Q: An exposed tyrosine sits at one end of an arginine-rich site on the small CPxCG-related zinc finger protein from Haloferacaceae, our target. Its sequence is: MTDSYVCPHCGHIEERPYRVRLIVLTCPDCGENGRFIHRSLADRLDEVPEPQRPEDWEEMPLDDRLRYAIREELLDISFTGPI

The starting design, a 77-residue minibinder, is: SRMELMEEARELLEEIERLFEIVKKLPVSKKTKKDIEIDIMFYKEHLGAAEKEGTKQDFRDLIKFGKRLRAELRSLQ

Modelled complex:
Amino acid sequence: MTDSYVCPHCGHIEERPYRVRLIVLTCPDCGENGRFIHRSLADRLDEVPEPQRPEDWEEMPLDDRLRYAIREELLDISFTGPI
Amino acid sequence: SRMELMEEARELLEEIERLFEIVKKLPVSKKTKKDIEIDIMFYKEHLGAAEKEGTKQDFRDLIKFGKRLRAELRSLQ
């Protein structure tokens, strides 16, 4: 029924009644106003092959990884359809 | 009110889109322009959902993010 969104900095989970790729909110655990990624997209970041990852991938917050993957077309993510 | 915050978030998006049209014509890297385009798409998607099923806090958080995006766009000019 609800969808889960992951804090890119600390992993805190927020639930909302709507389904989008990412929501902006202020994390109650770390205090950052950030881009919380839908959990299914956070899981898909593991699909990016290791040779295509930048050297600092493991140090990047999840939202930065997602934006990089979309920009570089490393994941097939569409903004025009369902997640 | 929720309606006032929603209207503020909508007006901020309009301003962001106007600023982005200017930035597109400037000698800013393609990667920077694409990153901003993606953040605008994130803003728009969350705004659409918040309009239907969101709270005042959704709009407050969106506005906070949008103001940072606006500041970034202004800094590139």

How do they meet?

A: Binder helix 2 runs from the target's R67, I70 and R71, past L22 and F79, to that tyrosine, Y18. Helix 3 covers the target's strands around V24, T26, N33 and R35. Every structure and binding effect here is computed, not measured. Each variant is compared with its parent, the best design so far.

Q: Binder I38 rests against target R67, I70 and R71, while D61 touches target L25 and hydrogen-bonds to T26. With I38→Q and D61→Q, is binding up, down or flat?

A: Predicted to be far down. The variant cannot be placed reliably on the target, so its contacts are unknown and neither substitution can be singled out.

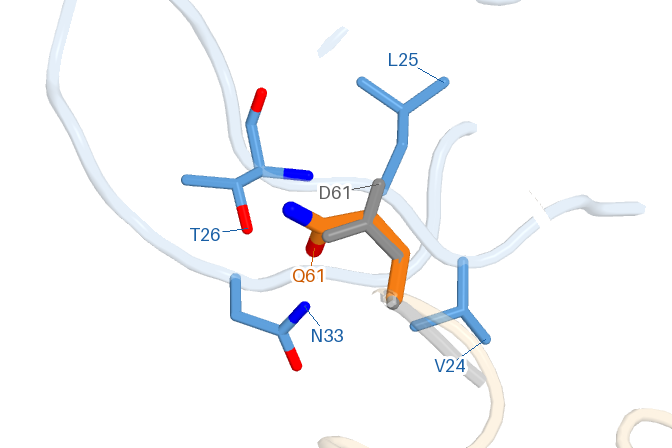
D61→Q laid onto the parent's pose near target V24, L25, T26 and N33, with the old side chain gray, the new one orange and target residues blue. In every panel, a dashed line is a polar contact in that particular model; the text follows the consensus of the predictions, so the two can differ.

Q: Binder K34 lies against target R71. Any binding benefit from K34→D?

A: None. It's a predicted liability. The aspartate touches R71 without forming a salt bridge, and binder L62 loses target V24. Opposite charge alone seems insufficient here.

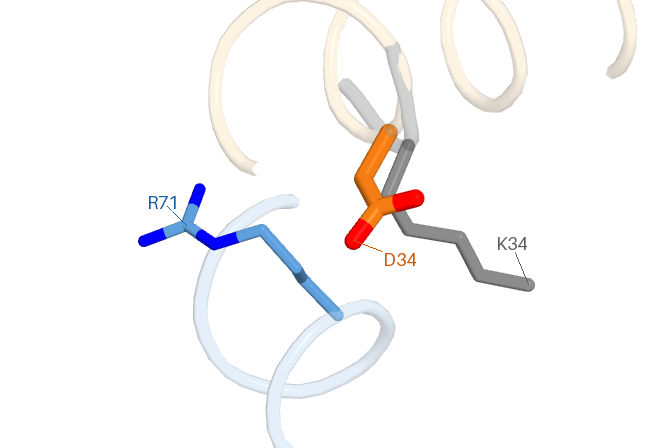
K34→D beside target R71.

Q: Binder F42 contacts target L22, I70 and F79. H46 touches target Y18, I23 and V24, hydrogen-bonding to Y18 and the V24 backbone. Is F42→E with H46→M better, worse or the same as the parent?

A: Far worse, as modelled. E42 forms salt bridges with target R35 and R67 but leaves I70 and F79, and M46 makes neither hydrogen bond. The new charge pairs probably cannot repay those losses.

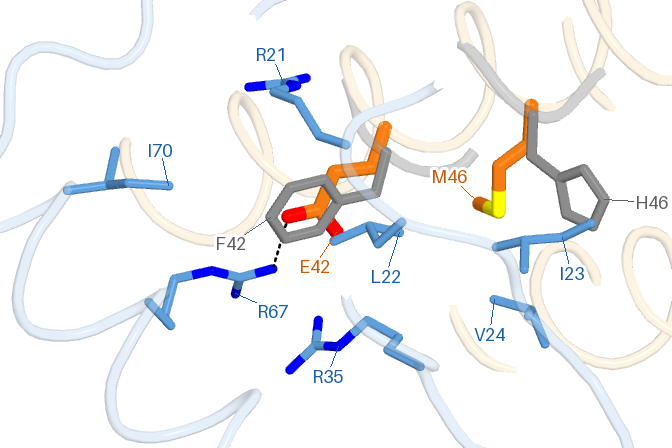
F42→E and H46→M among target L22, I23, V24, R35 and R67.

Q: Take binder F42 in that hydrophobic patch again, and D61 on target T26. Do F42→M and D61→L send binding up or down, or leave it flat?

A: Down, in the prediction. M42 keeps target L22 but trades I70 and F79 for V24 and R35. L61 touches target V24 and L25 without the T26 hydrogen bonds. Either change could be responsible.

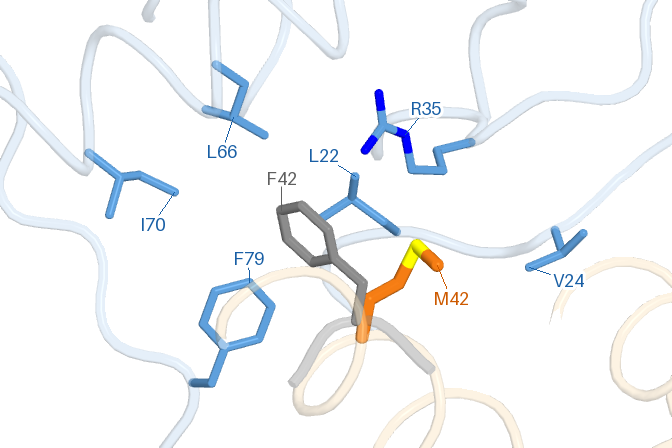
F42→M with target L22, V24, R35, I70 and F79.

Q: Binder E45 touches target V20 and holds R21 by a salt bridge and a backbone hydrogen bond. R68 hydrogen-bonds to target N33. Any benefit from E45→W with R68→L?

A: None; predicted binding weakens. W45 leans on target R21 and L22, and L68 finds no lasting partner. Removing polar links from both helices is the likely cost.

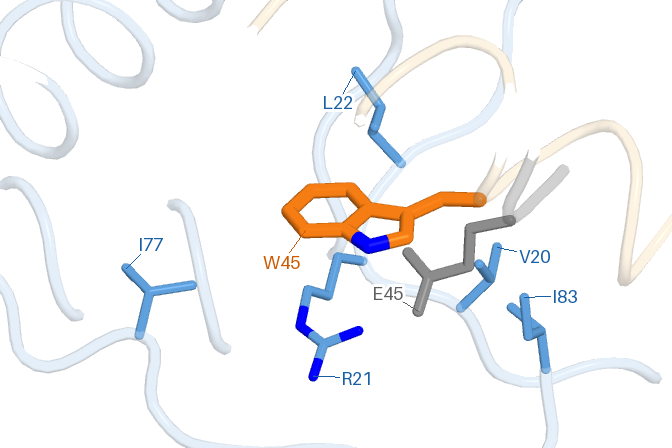
E45→W near target V20, R21 and L22.

Q: Binder F65 covers target V24 and R35. Is F65→Y better, worse or the same?

A: Better in the prediction, so it becomes the parent. Y65 keeps both contacts, binder F42 gains target R35 and L66, and binder E45 gains target F79. The hydroxyl may suit the polar surroundings of R35 while the ring still covers V24, though no new hydrogen bond appears here.

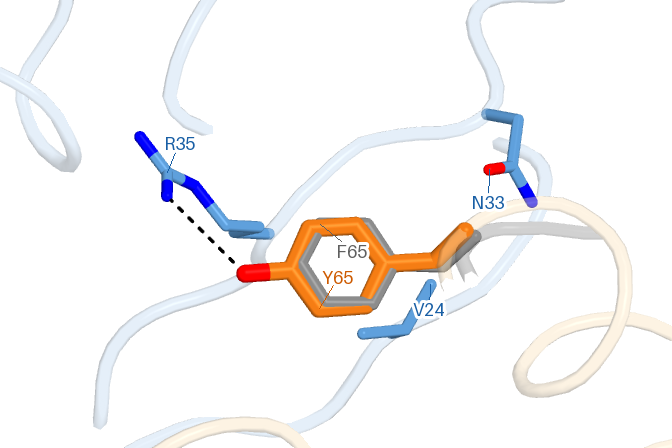
F65→Y beside target V24, N33 and R35.

Q: Binder K31 sits by the like-charged target R71, E45 pairs with target R21, and K64 touches target N33. Up, down or flat for K31→R, E45→H and K64→G?

A: Computed binding is far down. R31 retains the charge conflict, H45 keeps the backbone hydrogen bond but loses the salt bridge, and G64 hardly reaches N33. Binder H46 and A49 also lose target Y18. These losses may add up, and glycine can loosen a helix.

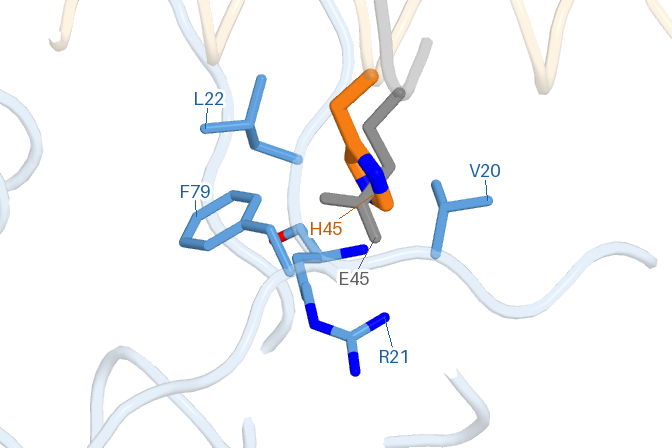
E45→H with target V20, R21, L22 and F79.

Q: Any benefit from E45→L alone, where the glutamate meets target V20, R21 and F79?

A: None. It's expected to hurt. Leucine still touches R21 and F79 but makes neither polar link to R21, and binder H46 loses target Y18. That suggests this position needs more than bulk.

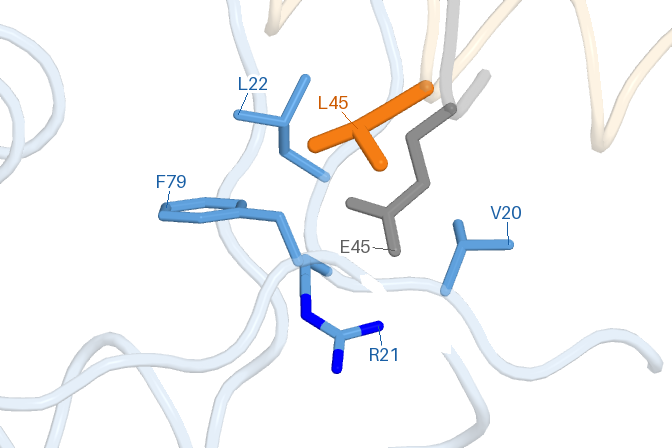
E45→L near target V20, R21 and F79.

Q: E45→G replaces that partner of target R21, and Y65→E replaces the ring over target V24 and R35. Better, worse or the same?

A: Predicted worse. G45 only grazes target V20, and E65 keeps V24 without pairing with R35. Both positions give up contacts, so they may share the blame.

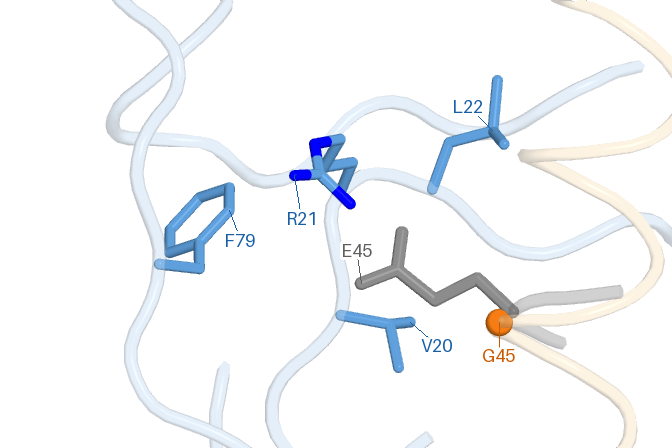
E45→G beside target V20, R21 and F79.

Q: Binder D35 forms salt bridges with target R67 and R71, Y65 covers target V24 and R35, and G66 has no stable contact. Which way does binding go with D35→N, Y65→F and G66→A?

A: About flat, as computed, so the parent stays. N35 touches R67 and hydrogen-bonds to R71, F65 keeps the ring's contacts, and A66 stays uninvolved. Since tyrosine outperforms phenylalanine on its own, the other substitutions may offset that reversal.

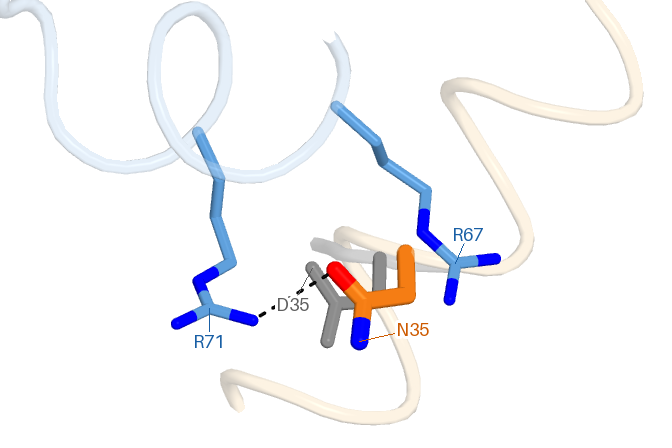
D35→N with target R67 and R71.

Q: Binder F42 now touches target L22, R35, L66, I70 and F79, E53 touches target Y18, and Y65 is on V24 and R35. Any benefit from F42→Y, E53→V and Y65→Q?

A: None. The predicted loss is large. Y42 contacts only target R21 and L22, and Q65 only V24, though V53 adds target P17. A hydroxyl may fit the hydrophobic patch poorly, but the missing ring at 65 could matter too.

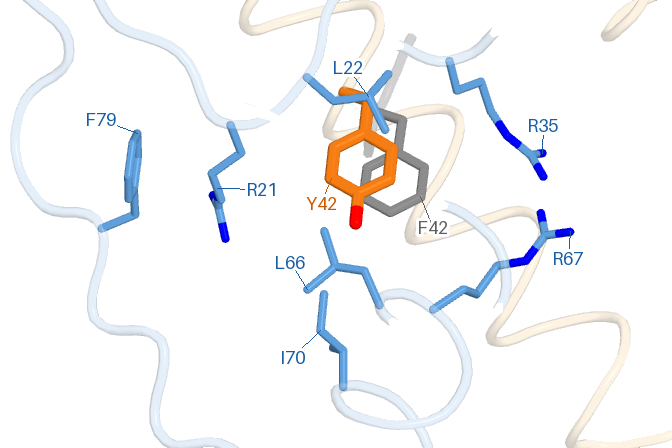
F42→Y among target R21, L22, I70 and F79.

Q: At those same contacts with target Y18, V24 and R35, is E53→G with Y65→L better, worse or the same?

A: Worse, by prediction. G53 scarcely meets Y18, while L65 still reaches V24 and R35. Leucine may cover them less well than a ring, or glycine may destabilize its helix.

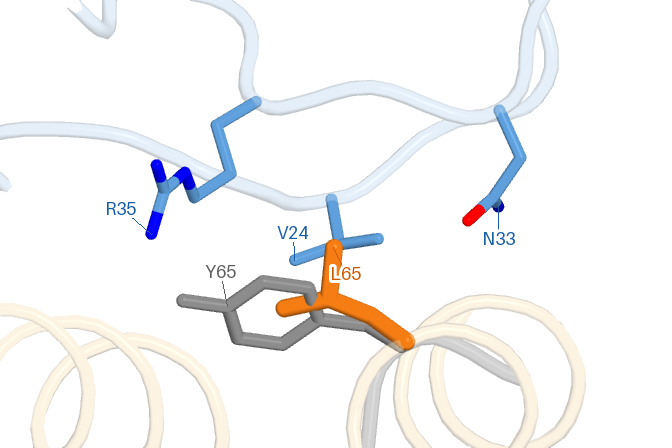
Y65→L near target V24, N33 and R35.

Q: Binder I38 spans target R67, I70 and R71, A49 touches target Y18, and L62 just brushes target V24. Up, down or flat for I38→W, A49→F and L62→F?

A: Modelled binding is down. W38 loses R71, F49 adds target V20, and F62 still only brushes V24. Binder F42 loses target R35, L66 and I70, so the added bulk may disturb the neighboring fit.

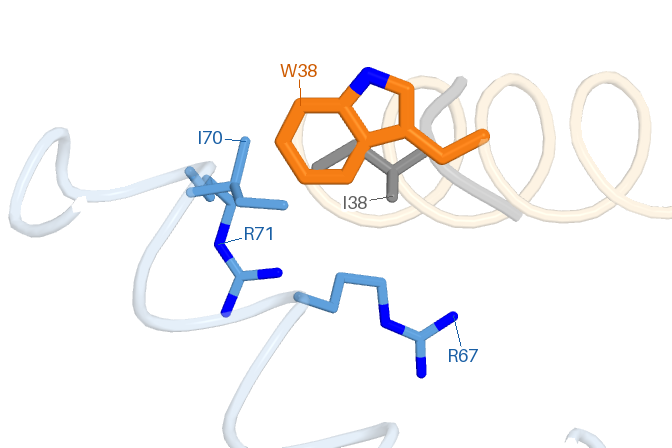
I38→W against target R67, I70 and R71.

Q: Binder E53 and K64 touch target Y18 and N33, respectively. Any benefit from E53→V with K64→L?

A: None; the pair is a predicted liability. Both keep their partners, so the local contacts don't explain it. Farther away, binder M41 and F42 lose target F79.

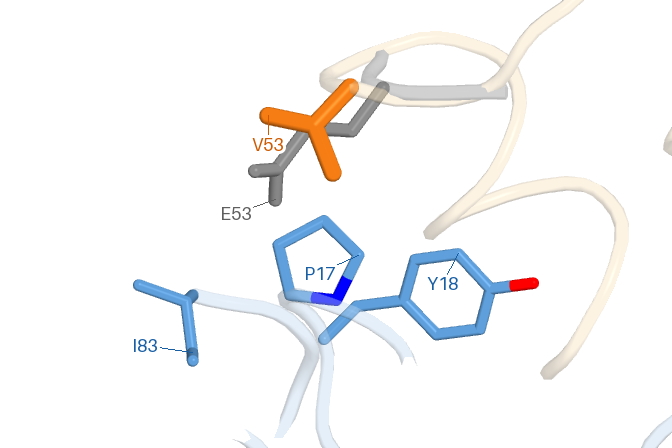
E53→V beside target P17 and Y18.

Q: Binder D35 and I38 both engage target R67 and R71, and F42 fills the patch by target L22 and I70. How do D35→M, I38→E and F42→H compare with the parent?

A: Far worse in the prediction. M35 touches only R67, E38 forms a salt bridge with it, and H42 keeps just L22. Polar side chains at 38 and 42 probably undo the hydrophobic packing around I70.

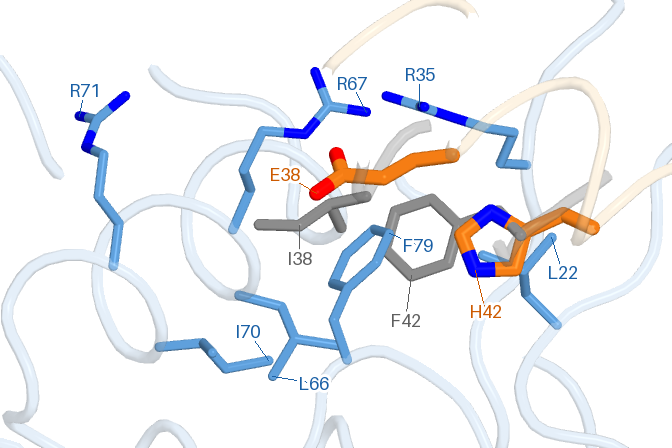
I38→E and F42→H among target L22, R67, I70 and R71.

Q: Binder K34 touches target R71, I38 spans the target helix, and D39 pairs with target R35 and R67. Up, down or flat for K34→D, I38→V and D39→E?

A: Far down, as predicted. D34 has no lasting contact and V38 keeps only R67, while E39 preserves both salt bridges. K34→D is unfavorable alone, and valine's shorter reach plausibly adds to the damage.

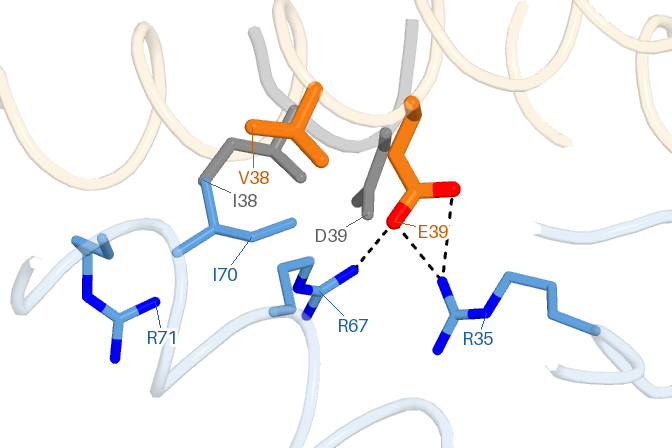
I38→V and D39→E with target R35, R67, I70 and R71.

Q: Any benefit from D35→N with F42→L, changing the salt bridges to target R67 and R71 and the ring by target L22 and I70?

A: Yes, a predicted benefit, and this becomes the parent. N35 touches R67 and hydrogen-bonds to R71, while L42 settles against target R21, L22 and F79. Leucine may fit that corner better, though this variant alone cannot divide the credit.

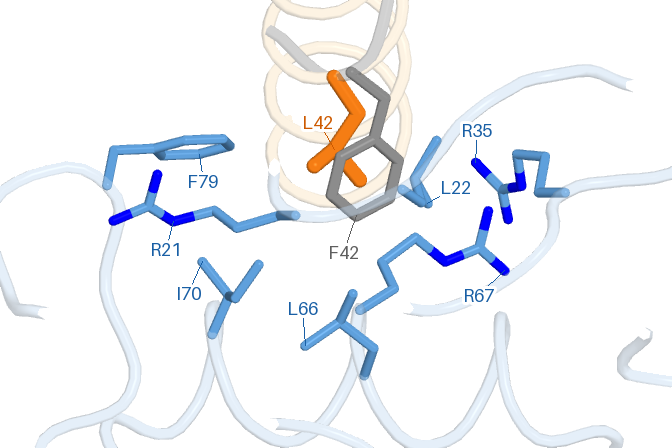
F42→L among target R21, L22, I70 and F79.

Q: Binder L42 now meets target R21, L22 and F79. With N35 kept, is L42→F better, worse or the same?

A: Predicted worse, so leucine stays. Phenylalanine reaches target L22, R35, L66, R67 and I70, but not R21 or F79. This isolates leucine's advantage alongside N35, and suggests that where a side chain sits matters more than how widely it touches.

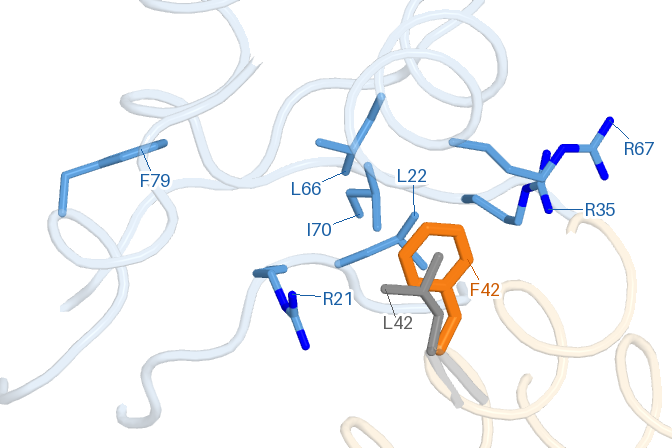
L42→F with target L22, R35, L66, R67 and I70.

Q: Binder M41 touches target F79, A50 has no regular partner, and D58 pairs with target R16 and hydrogen-bonds to Y18. Up, down or flat for M41→K, A50→L and D58→E?

A: Predicted binding is up, and all three carry forward. K41 keeps F79, L50 gains Y18, and E58 retains both polar links while also lying against R16. Binder H46 loses its hydrogen bond to Y18, and E53 its contact there. The new packing may outweigh that, but no substitution is isolated.

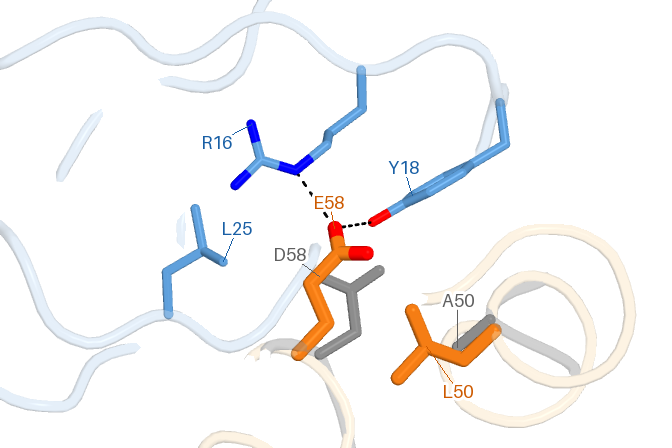
A50→L and D58→E near target R16, Y18 and L25.

Q: Which design comes out best overall?

A: The one carrying D35→N, M41→K, F42→L, A50→L, D58→E and F65→Y. It is predicted to bind far better than the start, with a confidently modelled interface. Its sequence is: SRMELMEEARELLEEIERLFEIVKKLPVSKKTKKNIEIDIKLYKEHLGALEKEGTKQEFRDLIKYGKRLRAELRSLQ

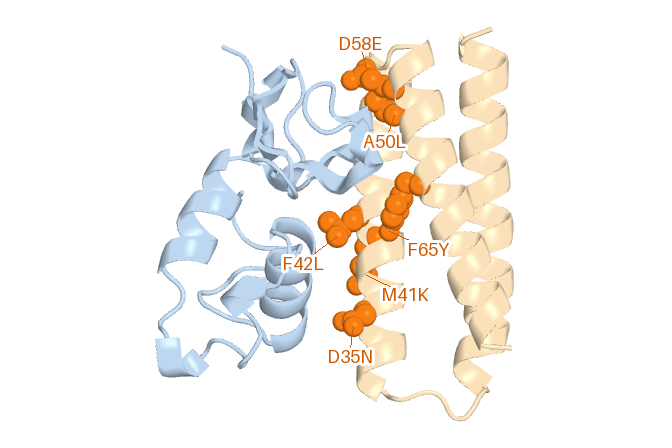
The final complex, with the target pale blue, the binder pale orange and side chains that differ from the start as orange spheres.

Q: What does this target want from a binder?

A: The predictions favor a moderately sized hydrophobic center on helix 2: isoleucine at 38 against target R67, I70 and R71, and leucine at 42 against target R21, L22 and F79. On helix 3 they favor tyrosine at 65, which covers target V24 and, in the final design, hydrogen-bonds to R35.

Around these they favor well-placed polar partners. Binder E45 pairs with target R21, D39 with target R35 and R67, and E58 with target R16, while a neutral N35 suffices for target R71. Binder H46, D61 and R68 hydrogen-bond to target V24, T26 and N33, respectively, and binder A49 and L50 cover target Y18. Single substitutions support the binder's K34, L42, E45 and Y65; the rest is inferred from contacts and combined changes.

The predictions disfavor aspartate at 34 and losing the glutamate at 45. Variants with polar residues at 38 or 42, a smaller or much larger side chain at 38, or new glycines at the interface also fare poorly, though always alongside other changes. Despite the target's many arginines, trading hydrophobic packing for another salt bridge is not predicted to pay.